# Reshaping a Nanobody Against an SCP2 Domain

Target, an SCP2 domain-containing protein from Actinomycetota: MATVDECRVALRKLGEQFDEVDQASRSKHVVERSISCHIRDLGVTFYGRIHHGGLGPFDDSPPAGGGPAEVKLTIGSDDLVSLVNGELDMGRAVFSGRVKIDASFGDLLRLRKLL

Starting nanobody: ELQLVESGGGLVQAGGSLTVSCAASGRPLSGYPAGWSRQAPGKERELVAGIFTDGRTNYADSVKGRFTISRDNAKNTLYLQMNSLKPEDTAMYYCAAIGWTRDPRVYNGLAEYWGQGTQVTVSG

The site lies mainly in the target's C-terminal stretch, from Met90 to Leu115, where exposed hydrophobic side chains mingle with charged ones. Both chains are numbered sequentially, without an antibody scheme, and residues belong to the nanobody unless assigned to the target.

Every structure and every change in binding is a computational prediction, unconfirmed by measurement. Each mutant carries one replacement and is compared with the incumbent, the best design so far.

## 1. Leucine in place of Pro33

Pro33 lies in CDR1. Its contacts are unknown, because the starting nanobody cannot be placed reliably on the target. Leucine here appears detrimental to predicted binding. The mutant's placement is also uncertain, though losing the proline ring may loosen the loop.

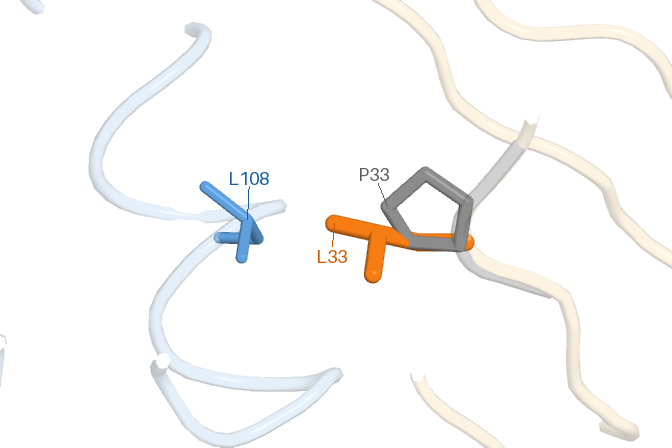
Leucine (orange) in place of Pro33 (gray), with target Leu108 (blue) and the old binder laid onto the new pose. In every panel, a dashed line is a polar contact in that particular model; the text counts only contacts that most of the models share.

## 2. Isoleucine in place of Pro33

The same proline now gives way to isoleucine, which branches closer to the backbone. For this replacement, the computed binding verdict is unfavorable. No dependable contacts emerge, but two losses with larger hydrophobic residues suggest that proline's compactness or rigidity matters.

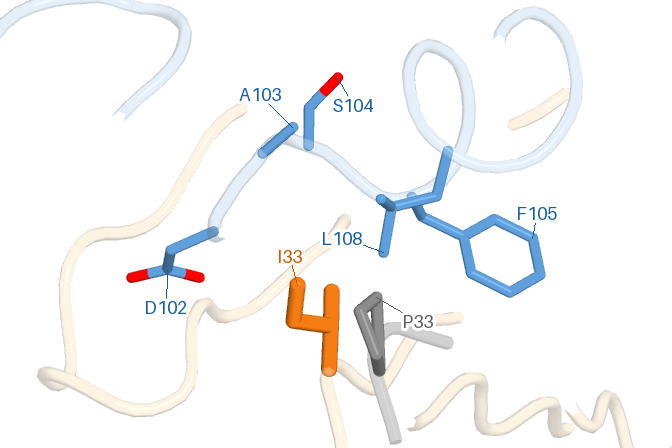
Isoleucine in place of Pro33, with target Asp102, Phe105 and Leu108.

## 3. Lysine in place of Leu110

Lysine puts a positive charge at Leu110, a CDR3 residue with no established partners in the starting design. The predicted effect on binding is unfavorable. The complex remains ill defined, so a need for a nonpolar side chain here is only an inference.

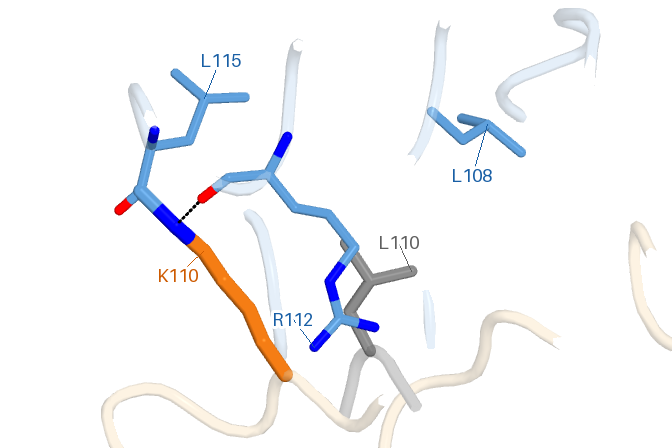
Lysine in place of Leu110, with target Leu108, Arg112 and Leu115.

## 4. Aspartate in place of Gly35

Gly35, at the end of CDR1, likewise has no assignable contacts. The aspartate variant is predicted to lose affinity. Its position on the target is unresolved, and either the added volume or the negative charge could be responsible.

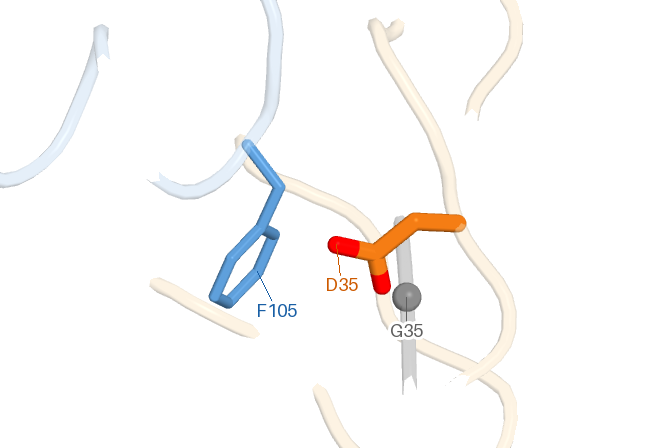
Aspartate in place of Gly35, with target Phe105.

## 5. Glutamine in place of Arg102

Glutamine removes the charge of Arg102 in CDR3, whose partners are as yet undefined. Modelled binding holds about steady, and the starting design remains the incumbent. Gln102 rests against target Phe95, and the similar outcome suggests that the positive charge contributes little.

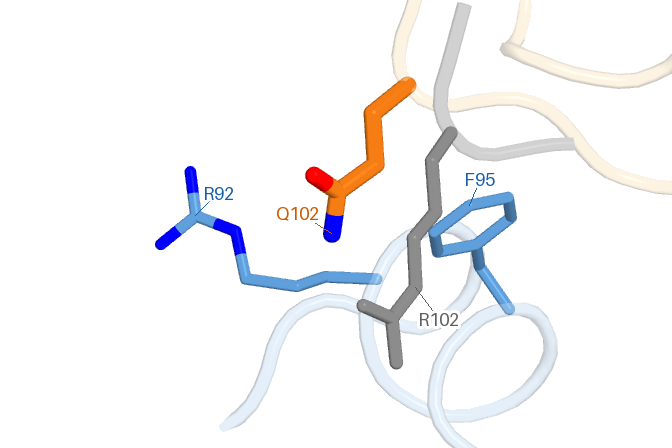
Glutamine in place of Arg102, with target Arg92 and Phe95 and the old binder laid onto the new pose.

## 6. Glutamate in place of Ile98

Glutamate brings a carboxylate to Ile98, a hydrophobic CDR3 residue whose starting contacts are unknown. Relative to the incumbent, it makes the predicted interaction weaker. There is no trustworthy pose to explain this, although burying a charge against nonpolar surface would be costly.

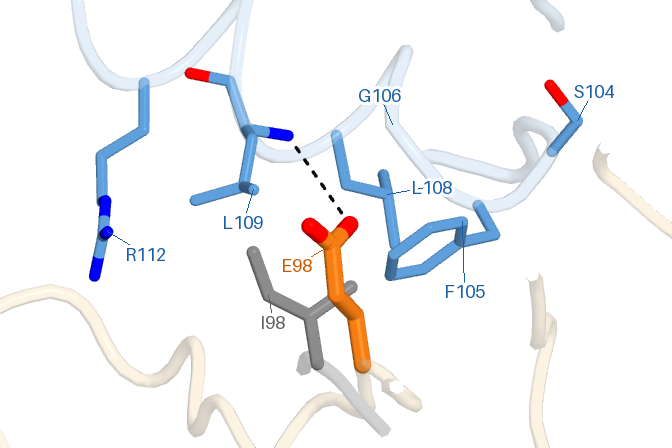
Glutamate in place of Ile98, with target Phe105, Leu108, Leu109 and Arg112.

## 7. Glycine in place of Asn108

Glycine removes the side chain of Asn108, another CDR3 residue without defined partners. The replacement appears beneficial to predicted binding, and this mutant becomes the incumbent.

The complex can now be modelled with confidence, yet Gly108 only grazes target Leu115. So small a contact hardly explains the gain. Glycine allows backbone angles that other residues resist, and may let the loop settle against the target.

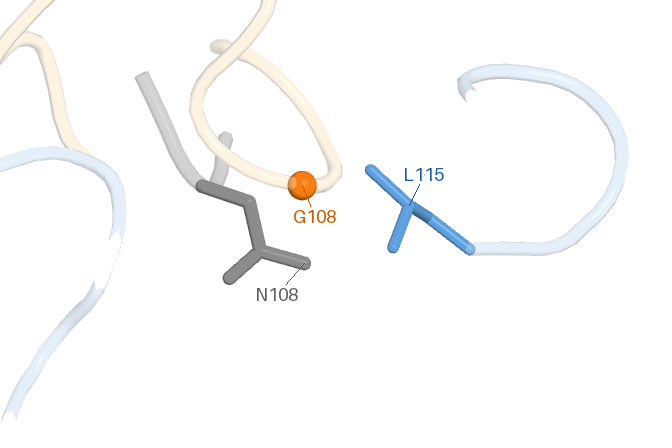
Glycine in place of Asn108, with target Leu115 and the old binder laid onto the new pose.

## 8. Asparagine in place of Leu110

In the new incumbent, Leu110 lies against target Arg112 and also hydrogen-bonds to it through the backbone. With asparagine here, the computed binding verdict is unfavorable, and the pose becomes uncertain.

Asparagine could in principle keep a backbone hydrogen bond, so the missing hydrophobic side chain is the likelier cause. The earlier loss with lysine fits that reading.

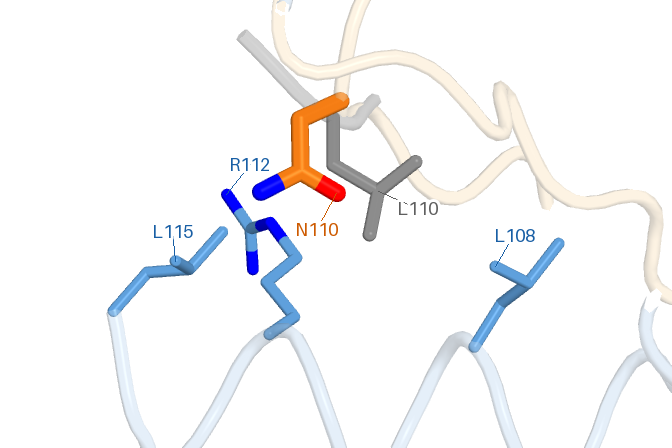
Asparagine in place of Leu110, laid onto the earlier design's pose, with target Leu108, Arg112 and Leu115.

## 9. Proline in place of Arg102

Arg102 now leans on target Phe95. The proline variant is predicted to gain affinity and becomes the incumbent, carrying Gly108 with it.

Pro102 keeps the contact with target Phe95 and adds one with target Arg92. Its compact ring suits an aromatic neighbor and restricts the loop backbone. Glutamine also removed the charge, with little effect in the starting design, so shape or rigidity probably matters more than neutrality.

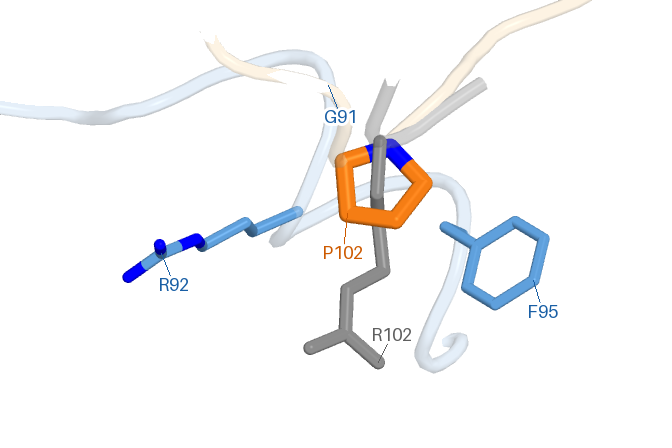
Proline in place of Arg102, with target Gly91, Arg92 and Phe95.

## 10. Tryptophan in place of Ala96

Ala96, at the base of CDR3, sits against target Phe105. With tryptophan in its place, predicted binding worsens greatly, and the nanobody no longer has a reliable placement. The large indole probably takes up the space that the target's phenyl ring occupies beside alanine.

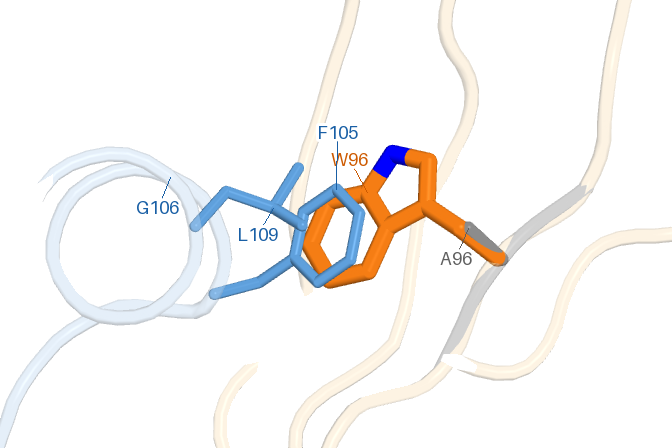
Tryptophan in place of Ala96, laid onto the earlier design's pose, with target Phe105, Gly106 and Leu109.

## 11. Phenylalanine in place of Gly35

Gly35 makes glancing contact with the same target Phe105. Relative to the incumbent, phenylalanine makes the computed interaction far weaker, and no credible pose survives. Since both an acidic and an aromatic side chain do harm here, glycine's likely contribution is the room it leaves for the target's ring.

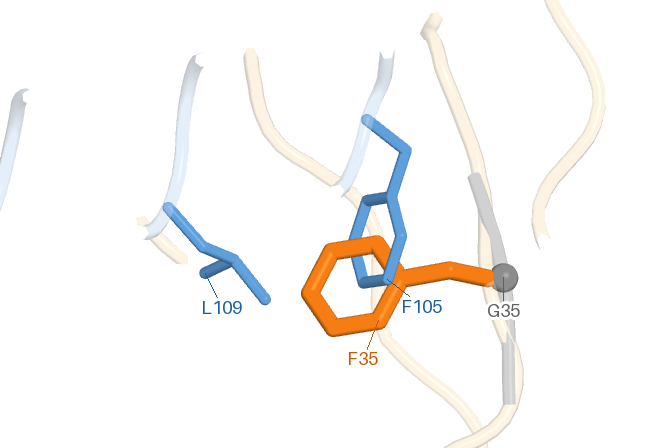
Phenylalanine in place of Gly35, laid onto the earlier design's pose, with target Phe105 and Leu109.

## 12. Tryptophan in place of Pro102

Tryptophan offers a much broader ring than Pro102, which contacts target Arg92 and Phe95. It appears detrimental to predicted binding.

Trp102 still meets target Arg92 but loses target Phe95, and Arg56 in CDR2 loses its salt bridge to target Asp102. Extra bulk or a freer backbone may shift the nanobody enough to disturb another loop.

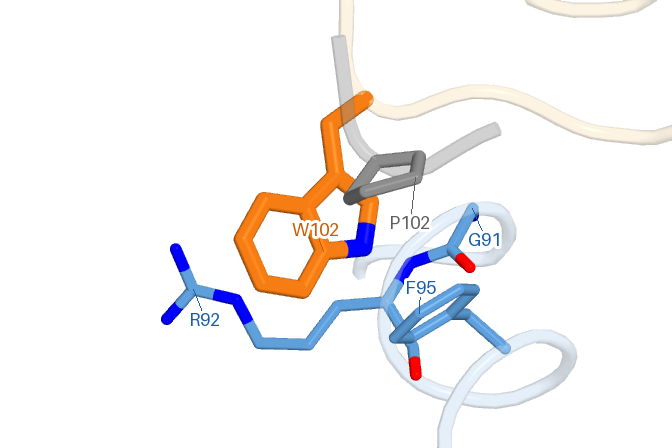
Tryptophan in place of Pro102, with target Gly91, Arg92 and Phe95.

## 13. Phenylalanine in place of Gly109

Gly109 in CDR3 just brushes target Gly91. For phenylalanine at this position, the modelled binding verdict is unfavorable.

Phe109 makes fuller contact with target Gly91, Tyr107 gains a hydrogen bond to the backbone of target Leu115, and Trp114 reaches target Phe105. Arg56, however, approaches the like-charged target Lys72. These mostly attractive additions do not explain the loss, which may reflect strain in the loop.

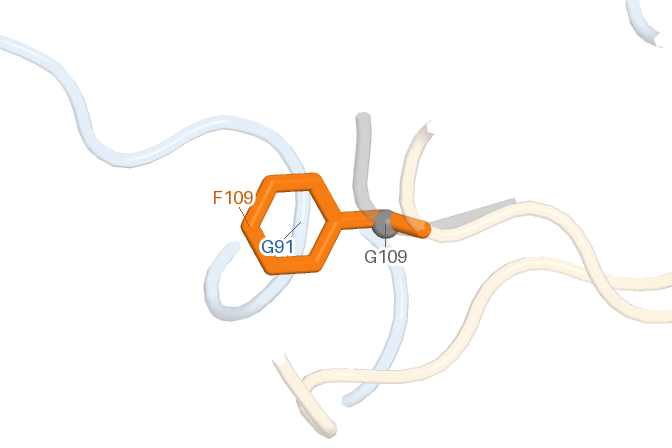
Phenylalanine in place of Gly109, with target Gly91.

## 14. Arginine in place of Gly109

Arginine puts a long, charged side chain at the same glycine beside target Gly91. The expected effect on binding is unfavorable.

Arg109 lies against target Gly91 and forms a salt bridge with target Asp89, but sits near the positive target Arg92. Elsewhere, Arg27 meets target Phe95, Phe52 meets target Asp102, and Arg56 again nears target Lys72. Repulsion may contribute, but losses with two such different residues suggest that the loop prefers glycine.

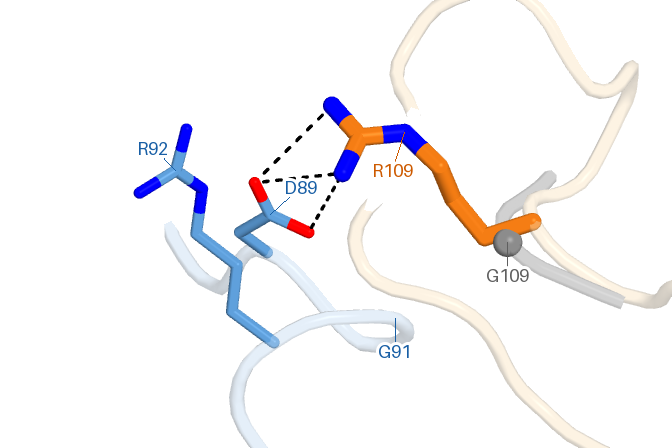
Arginine in place of Gly109, with target Asp89, Gly91 and Arg92.

## 15. Serine in place of Thr101

Thr101 in CDR3 skims target Gly91 and Arg92, and serine retains its hydroxyl while dropping its methyl group. This variant is predicted to keep about the same affinity, and the incumbent stays. Ser101 makes the same light contacts, so the methyl group seems to matter little.

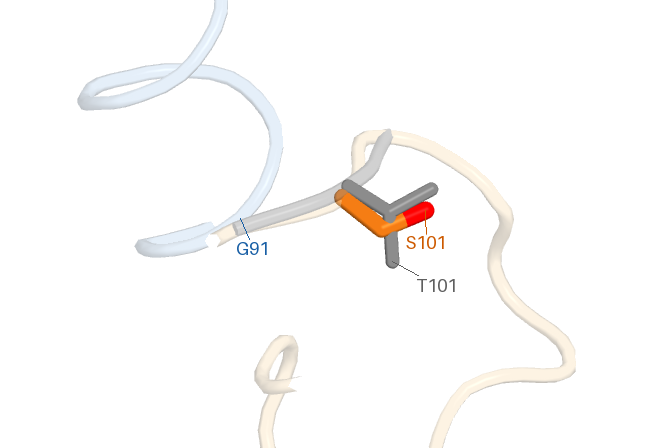
Serine in place of Thr101, with target Gly91.

## 16. Proline in place of Tyr107

Tyr107 in CDR3 rests on target Leu115. With proline in its place, predicted binding improves greatly, and the mutant becomes the incumbent.

Pro107 touches target Arg112 and Leu115 only lightly, so direct contacts do not account for the gain. Proline next to Gly108 may favor a turn that positions the rest of the loop. Arg56 approaches target Lys72 here too, which argues against blaming that pairing alone for the losses at position 109.

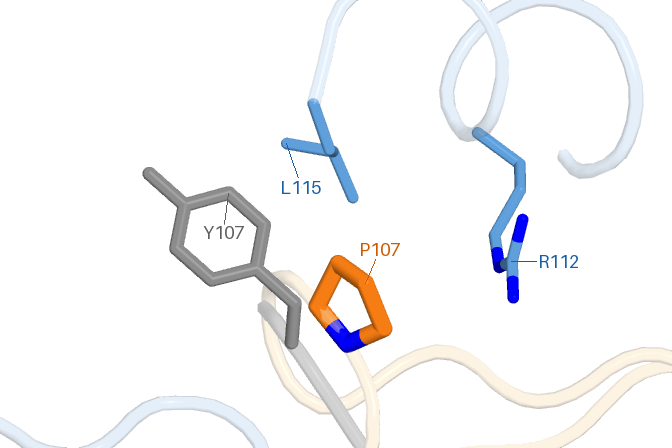
Proline in place of Tyr107, with target Arg112 and Leu115.

## What the target wants from a binder

The best design carries Pro102, Pro107 and Gly108. It is predicted to bind far better than the starting nanobody, with a confidently modelled interface.

Final nanobody: ELQLVESGGGLVQAGGSLTVSCAASGRPLSGYPAGWSRQAPGKERELVAGIFTDGRTNYADSVKGRFTISRDNAKNTLYLQMNSLKPEDTAMYYCAAIGWTPDPRVPGGLAEYWGQGTQVTVSG

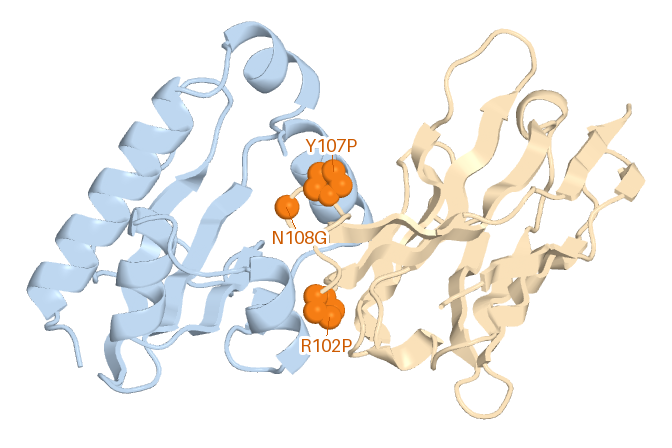
The whole final complex, with the target pale blue, the nanobody pale orange and the side chains that differ from the start as orange spheres.

The predictions favor a hydrophobic surface with room for target Phe105. Pro33, Leu47, Ala96 and Ile98 surround that ring, while Ile98, Glu112 and Trp114 cover target Leu109. Trp100 spans target Met90, Val94, Ile101 and Leu111. Leu110 contacts target Leu108, Leu111, Arg112 and Leu115, and keeps its backbone hydrogen bond to that arginine. From CDR2, Phe52 lies along target residues 102 to 104, and Arg56 pairs with target Asp102. The roles of Leu47, Phe52, Arg56, Trp100, Glu112 and Trp114 rest on modelled contacts alone, since no mutant tests them.

The predictions also favor proline at nanobody positions 33, 102 and 107 and glycine at 108 and 109, probably in large part for the loop shapes they allow. Position 101 accepts threonine or serine. They disfavor added bulk at 33, 35, 96 and 109, tryptophan at 102, a negative charge at 98, and polar or charged side chains at 110. Against this target, nonpolar contacts and a suitably shaped CDR3 appear to serve predicted binding better than larger side chains that simply reach more surface.